# Antibody swaps against a dioxygenase LigA domain protein

The target is the extradiol ring-cleavage dioxygenase LigAB LigA subunit domain-containing protein from Nitrososphaerota.

Target sequence: MPLMYGYPEPKFYRLHKFALQLHKSRELREKFKEDPESVMNQFNLSDEEKELVKSQDPIKMFHAGISPYAIFYIVWEGYGLITRPVQEQMLYNRLKEKR

Starting antibody Fv, numbered sequentially along each chain (H: heavy, L: light, target residues unprefixed): VH: QVQLQQPGTELVKPGASVKLSCKASGYKFTSRIMHWVKQRPGQGLEWIGHINLWTDKINYNEKFKRMATLTVDKSSSTAYMQLSSLTSEDSAVYYCARQLTFSPPAMDYWGQGTSVTVSS VL: EIQMTQTTSSLSASLGDRVTISCRASQDIYNLLNWYQQKPDGTVKLLIYYASNLHSGVPSRFSGSGSGTDYSLTISNLEQEDIATYFCQQTYDDPWTFGGGTKLEIK

Modelled complex:
């Protein structure tokens, strides 16, 4: 059964909850920028989920099945990766490229 | 307190190599990006490259790619830059500098610099 | 490669003056511009990042402005400890490049 947009695979449910908490809490985002590993450990992420978040690579996350909104919350808001070429290409063009 | 400790001077013969060290303290070394910057006497600053210690990705200025190699020893919180095949144009002060956050890039703490002199 | 130009290499001013140092990029850098202070002893400090954000611990008499290709660092109420060379840096595109520096001296 193909995955639909907005419905994460069950194995990535903790990653998507982590992304949402980053979005909702400025304090958590600031802690994440300072010590990303300690924040990720609070969410009991699997080794695969940790590797995806640690990669700082939205294309890799998308192809693994991570929701575009969760990718935004981690990469843009969490890490603060806001360089103009990366934002434009990663958000729209890259997320649609491999359908 | 954040400190980046560099040796003060290195004297090197033309054609030789040197390995410069930058020992970090006062922050989580593996959660940051480390930069290296060159300054020749009376001249401006040139960015050599950086290593992202969180992702392990390395990025070089193309101008320096053939002569500079960035490495780290995470257990000792020490960054290294090896410069090879040195010429007199490589005589300069070499800084290590920590990046403030992952983005936008800004170098918030700098070492005191290592003065490298290449002479026969 | 993006070239950063500081047309004024040396600037003389009096204590208490308002000083403006200019930096021009060879293309739009979308405010990805930093300002650094290098003291005569070689010590380098970050002053301003992202064109206008004051770094923690930097006196409020320092400010950054500009957009597009034209950027400025302003020092109000010049003090003796502000004697230094000031560099701009773009971080929009590889390789990240610095301006040639502006040396600030007291008359």
């Amino acid at each position: 059964m193909p995955l639909m947009y907005g419905y994460p695979e069950p194995k990535f449910y903790r990653l998507h909850k982590f992304a949402l908490q980053l979005h909702k809490s400025r304090e958590l985002r600031e802690k994440f920028k300072e010590d990303p590993e300690s924040v990720m450990n609070q969410f009991n992420l699997s080794d695969e989920e940790k590797e995806l978040v640690k990669s700082q690579d939205p294309i890799k996350m998308f192809h693994a099945g991570i929701s575009p909104y969760a990718i935004f919350y981690i990469v843009w808001e969490g890490y603060g990766l806001i360089t103009r070429p990366v934002q434009e290409q990663m958000l729209y063009n890259r997320l649609k490229e491999k359908r | 307190q954040v400190q980046l400790q560099q040796p003060g001077t290195e004297l090197v013969k033309p054609g030789a190599s040197v390995k410069l060290s930058c020992k970090a303290s006062g922050y989580k070394f593996t959660s940051r990006i480390m930069h290296w910057v060159k300054q020749r006497p009376g001249q401006g600053l040139e960015w050599i490259g950086h290593i992202n210690l969180w992702t392990d990705k390395i990025n070089y200025n193309e101008k320096f790619k053939r002569m500079a190699t960035l490495t780290v020893d995470k257990s000792s919180s020490t960054a290294y830059m090896q410069l090879s095949s040195l010429t007199s144009e490589d005589s300069a002060v070499y800084y290590c500098a920590r990046q403030l956050t992952f983005s936008p890039p800004a170098m918030d703490y700098w070492g005191q610099g290592t003065s490298v002199t290449v002479s026969s | 490669e993006i070239q950063m130009t500081q047309t004024t290499s040396s600037l003389s001013a009096s204590l208490g003056d308002r000083v403006t140092i200019s930096c021009r990029a060879s293309q739009d850098i979308y405010n990805l511009l930093n300002w650094y202070q290098q003291k005569p002893d070689g010590t380098v400090k970050l002053l301003i990042y992202y064109a206008s954000n004051l770094h923690s611990g930097v006196p409020s008499r320092f400010s950054g402005s500009g957009s597009g290709t034209d950027y400025s660092l302003t020092i109000s109420n010049l003090e003796q400890e502000d004697i230094a060379t000031y560099f701009c840096q773009q971080t929009y595109d590889d390789p990240w490049t610095f301006g040639g520096g502006t040396k600030l001296e007291i008359k």

All structures, and all verdicts on whether binding rises, falls or holds, are computed rather than measured.

## Round 1

Q: H:S103 hydrogen-bonds to the backbone of target G80 and I82 and rests against L81, while L:Y30 has no steady contact. Can I order S to T at position H:103 with Y to W at position L:30 without losing predicted binding?

A: No, binding likely drops, so the starting design remains the template, the best so far. H:T103 bonds to the L81 and I82 backbone, L:W30 grazes Q87, and H:R32 loses its bond to the E34 backbone. Either swap could be responsible.

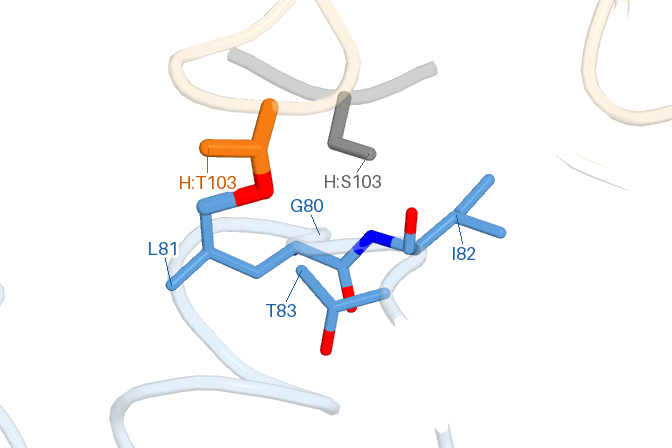
S to T at position H:103, old side chain gray and new orange, with target G80, L81, I82 and T83 in blue. Here and below, any dashes link polar atoms that lie close in one sampled model; the discussion ignores those that don't recur across predictions.

## Round 2

Q: H:P104, in CDR-H3, has no steady target contact. With P to I at position H:104, is the antibody predicted to bind less or more avidly than the template?

A: More avidly, and this becomes the template. H:I104 also stays off the target, but neighboring H:S103 now nestles against G80. Removing proline's backbone constraint may let the loop settle better.

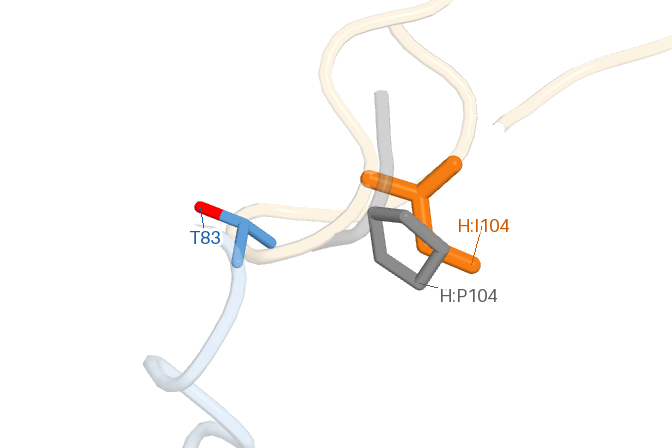
P to I at position H:104, with target T83.

## Round 3

Q: H:S31 brushes target E34, D35 and P36, while L:Y50 has no lasting contact. Is S to K at position H:31 with Y to N at position L:50 better, worse or the same for predicted binding?

A: Far worse. No reliable binding arrangement emerges, so contacts cannot explain the loss. Lysine might seem to suit the acidic patch, but it may crowd it, or L:Y50 may support the antibody's loops.

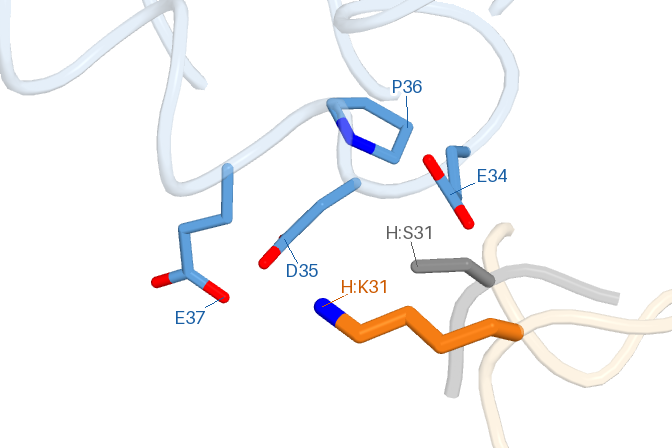
S to K at position H:31, with target E34, D35, P36 and E37.

## Round 4

Q: H:R32, in CDR-H1, forms a salt bridge with target E34. Is R to F at position H:32 bad news for predicted binding?

A: Yes, very bad news. The antibody can no longer be placed confidently. Phenylalanine has no charge to pair with glutamate, which suggests that the salt bridge is an anchor.

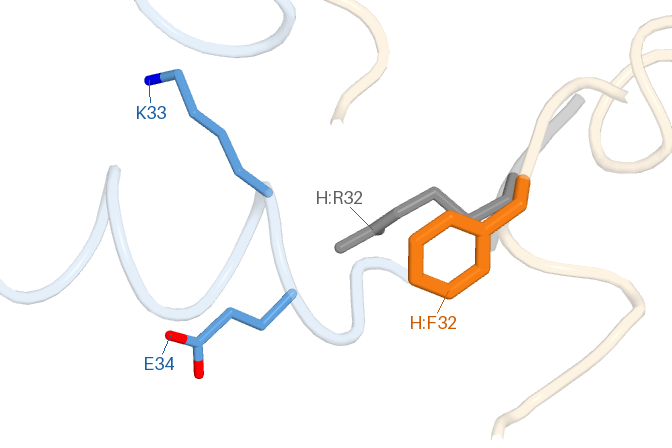
R to F at position H:32, with target K33 and E34.

## Round 5

Q: H:S103 lies against target G80 and L81. Can I order S to Y at position H:103 and expect to keep binding?

A: No, predicted binding drops sharply, leaving no trustworthy complex. This spot, close against the target's backbone, probably lacks room for an aromatic ring.

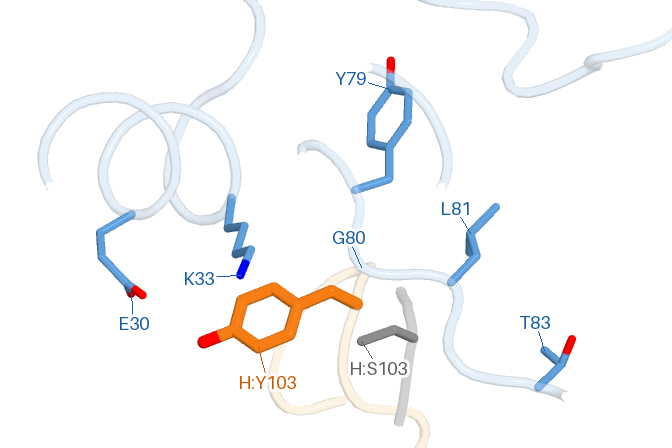
S to Y at position H:103, with target residues including Y79, G80 and L81.

## Round 6

Q: H:R32 pairs with target E34, and L:Y92 makes a backbone hydrogen bond with R84. With R to F at position H:32 and Y to F at position L:92, is modelled binding less or more avid?

A: Far less avid, with no dependable placement. The heavy-chain swap did this alone in round 4, so little is learned about L:F92 except that it brings no rescue.

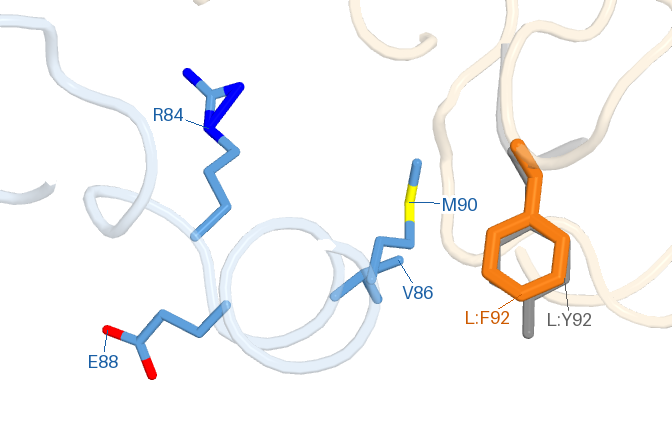
Y to F at position L:92, with target R84, V86, E88 and M90.

## Round 7

Q: H:I104 has no steady contact, while L:Y30 now leans on target P85. Is I to P at position H:104 with Y to W at position L:30 predicted to be better, worse or the same?

A: Worse. L:W30 still meets P85, and H:S103 gains a bond to the I82 backbone, so contacts do not explain the decline. Undoing round 2 plausibly contributes, though tryptophan may too.

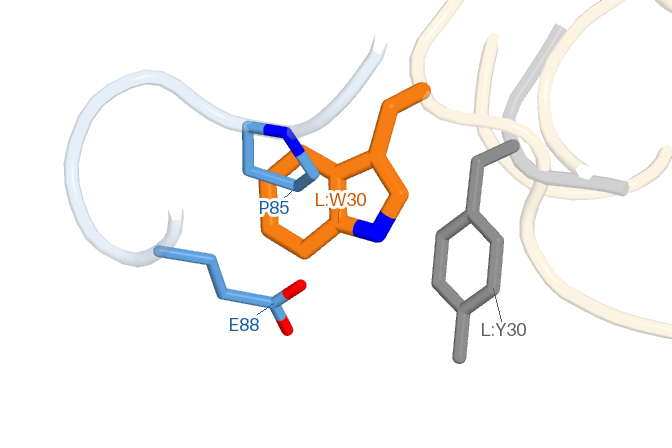
Y to W at position L:30, with target P85 and E88.

## Round 8

Q: H:R32 bridges to target E34, and H:K57 skims S55 and D57. Is R to Y at position H:32 with K to E at position H:57 bad news for computed binding?

A: Yes, very bad news, and no convincing complex forms. Tyrosine cannot keep the salt bridge, and glutamate may repel target D57, but the two effects cannot be separated.

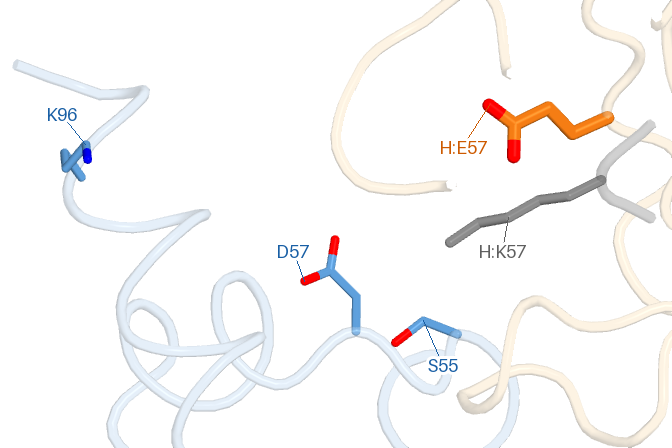
K to E at position H:57, with target S55, D57 and K96.

## Round 9

Q: H:R32 pairs with target E34, while L:L32 lightly touches T83 and R84. Can I order R to N at position H:32 with L to N at position L:32 without a predicted loss?

A: No, binding is expected to fall steeply, and the placement is uncertain. The light-chain swap may contribute, but phenylalanine, tyrosine and asparagine at H:32 all lack arginine's charge, a likely common cause.

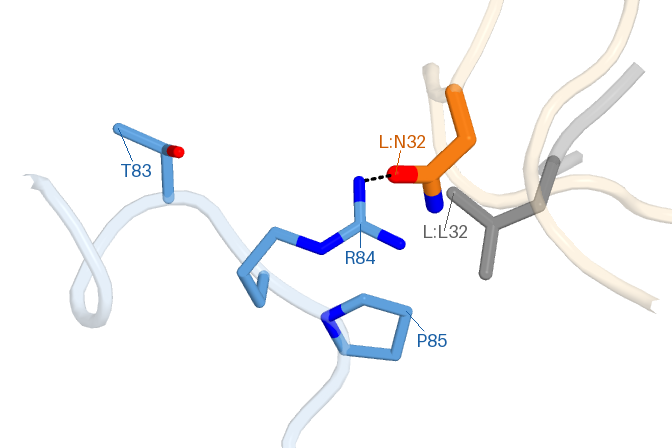
L to N at position L:32, with target T83, R84 and P85.

## Round 10

Q: H:T101, in CDR-H3, makes no lasting target contact. With T to N at position H:101, is the antibody expected to bind less or more avidly?

A: More avidly, and the swap joins the template. H:N101 has no steady contact either, and H:F102 loses its packing against Q56. The contacts do not explain the gain, which may reflect loop shape.

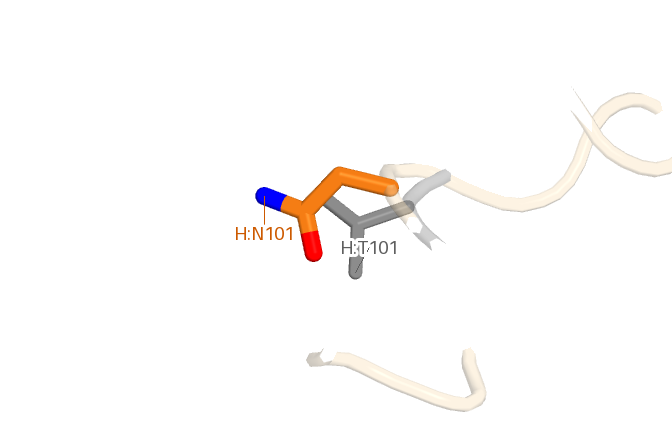
T to N at position H:101, with no target residue close enough to draw.

## Round 11

Q: L:L32, in CDR-L1, just reaches target T83. Is L to Y at position L:32 better, worse or the same for predicted binding?

A: About the same, so the template keeps leucine. L:Y32 presses against T83 and hydrogen-bonds to the R84 backbone. Extra contacts here apparently add little.

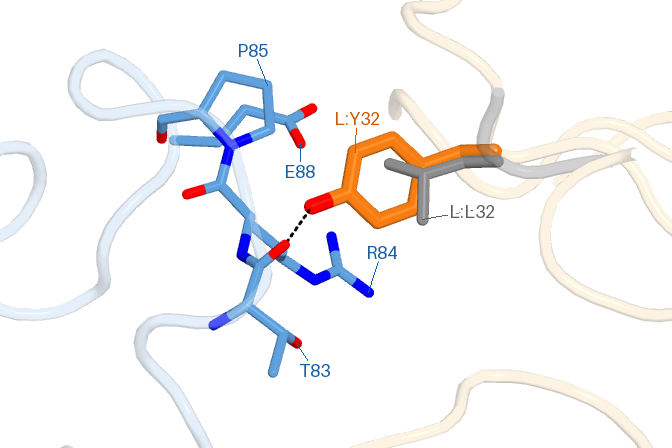
L to Y at position L:32, with target T83, R84, P85 and E88.

## Round 12

Q: H:T55, in CDR-H2, sits against target Q56, while L:P95 has no steady contact. Is T to V at position H:55 with P to L at position L:95 bad news for modelled binding?

A: Yes, it is bad news. Yet H:V55 touches both S55 and Q56, and H:W54 gains a hydrogen bond to the K54 backbone. Losing threonine's hydroxyl beside polar residues, or altering CDR-L3, may outweigh these additions.

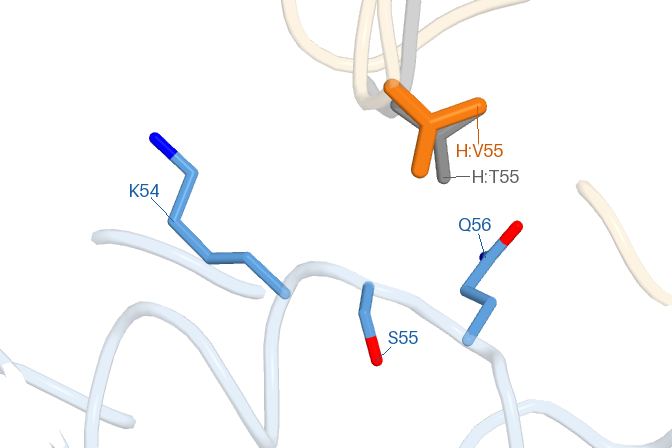
T to V at position H:55, with target K54, S55 and Q56.

## Round 13

Q: H:T55 rests on target Q56. Can I order T to Y at position H:55 and expect binding to hold?

A: No, a large drop is predicted. H:Y55 trades Q56 for packing against K54 and S55 and a hydrogen bond to K60. The ring is probably too large to sit where threonine does.

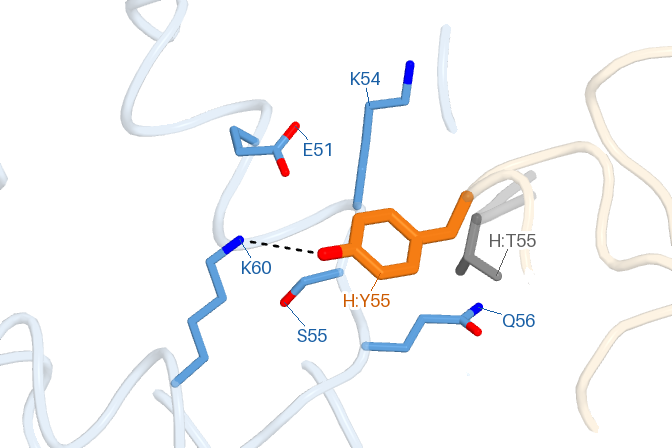
T to Y at position H:55, with target residues including K54, S55, Q56 and K60.

## Round 14

Q: Neither H:L100 nor L:P95 steadily touches the target. With L to I at position H:100 and P to T at position L:95, is predicted binding less or more avid?

A: More avid, and both swaps enter the template. Neither new residue makes a lasting contact, so the benefit may come through the shape of CDR-H3 or CDR-L3. Neither can be credited alone.

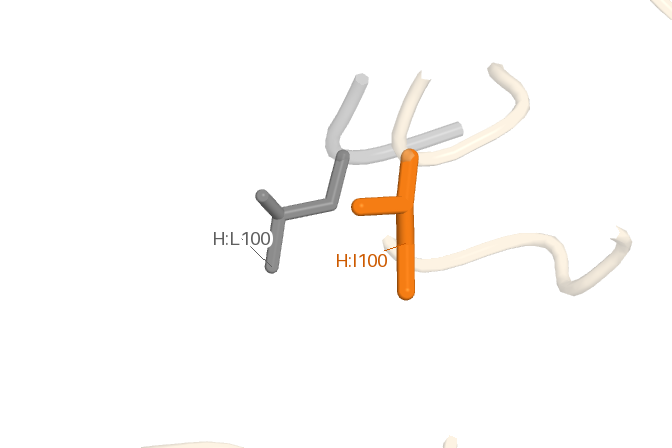
L to I at position H:100, with no target residue near enough to show.

## Round 15

Q: H:N52 hydrogen-bonds to target Q56, while L:Y92 now lacks a steady contact. Is N to M at position H:52 with Y to R at position L:92 better, worse or the same for computed binding?

A: Far worse, with no credible bound arrangement. Methionine cannot reproduce asparagine's hydrogen bonding, a plausible cause, although the new arginine may also matter.

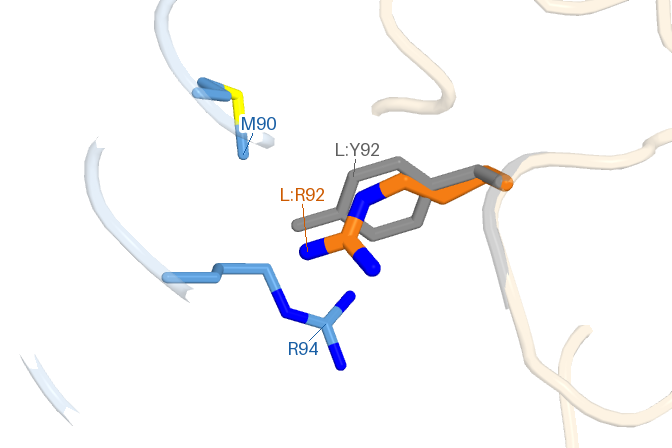
Y to R at position L:92, overlaid on the earlier design's pose, with target M90 and R94.

## Round 16

Q: H:K28 lies against target D35 and forms salt bridges with D35 and E37, while H:N52 bonds to Q56. Is K to R at position H:28 with N to K at position H:52 bad news for predicted binding?

A: Yes, very bad news, and the antibody's position is unresolved. Arginine preserves the charge at H:28, so suspicion falls on replacing the short H:N52 amide, though neither swap is tested alone.

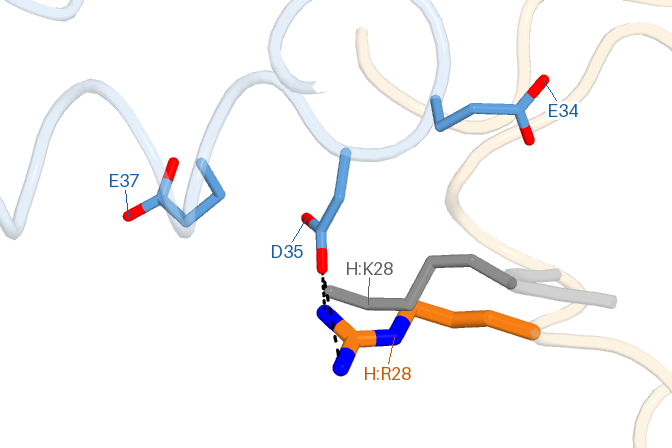
K to R at position H:28, with target E34, D35 and E37.

## Round 17

Q: H:T55 contacts target Q56, while L:L32 now has no steady partner. Can I order T to Q at position H:55 with L to W at position L:32 without losing predicted binding?

A: No, binding likely drops. H:Q55 bonds to the K54 and S55 backbone, L:W32 lies against T83 and R84, and the antibody shifts. H:R32 gains a bond to the K33 backbone, but H:K28 loses both salt bridges and H:N52 its bond to Q56. The new contacts seem to displace more valuable ones.

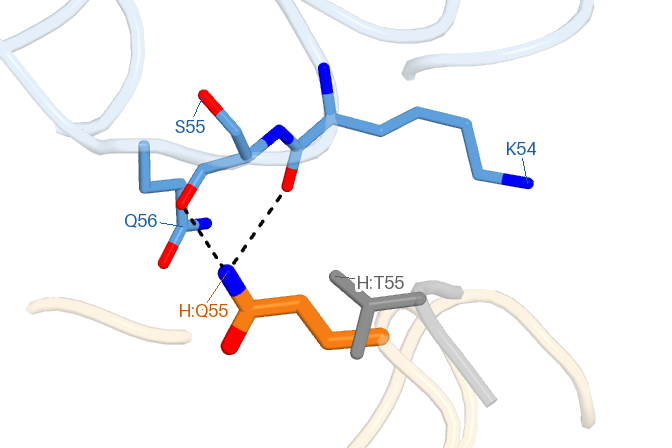
T to Q at position H:55, with target K54, S55 and Q56.

## The final design

The best design is the round 14 template, carrying L to I at position H:100, T to N at position H:101, P to I at position H:104 and P to T at position L:95. It is predicted to bind far better than the start, with moderate confidence in its interface.

Final sequence: VH: QVQLQQPGTELVKPGASVKLSCKASGYKFTSRIMHWVKQRPGQGLEWIGHINLWTDKINYNEKFKRMATLTVDKSSSTAYMQLSSLTSEDSAVYYCARQINFSIPAMDYWGQGTSVTVSS VL: EIQMTQTTSSLSASLGDRVTISCRASQDIYNLLNWYQQKPDGTVKLLIYYASNLHSGVPSRFSGSGSGTDYSLTISNLEQEDIATYFCQQTYDDTWTFGGGTKLEIK

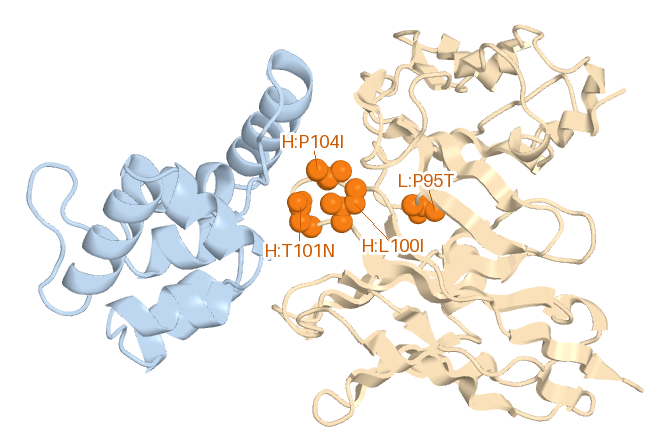
The final complex, target pale blue and antibody pale orange, with side chains that differ from the start as orange spheres.

## What this target wants

The predictions favor positive side chains facing the target's acidic patch: H:R32 for E34, and H:K28 for D35 and E37. Two aromatics, never swapped, supply much of the packing. H:W54 lies against P36, E37, M40, K54, Q56 and Y79 and hydrogen-bonds to Y79, which H:F102 also touches. Small polar residues appear to suit the close approaches, with H:N52 and H:T55 at Q56 and H:S103 at G80, while H:K57 bonds to the S55 backbone.

The predictions argue against removing the charge at H:32, placing bulky rings at H:55 or H:103 and, less certainly, replacing H:N52. Larger aromatics in CDR-L1 bring no evident gain. The favored approach is to keep the contacting residues and vary the loop positions behind them, especially in CDR-H3.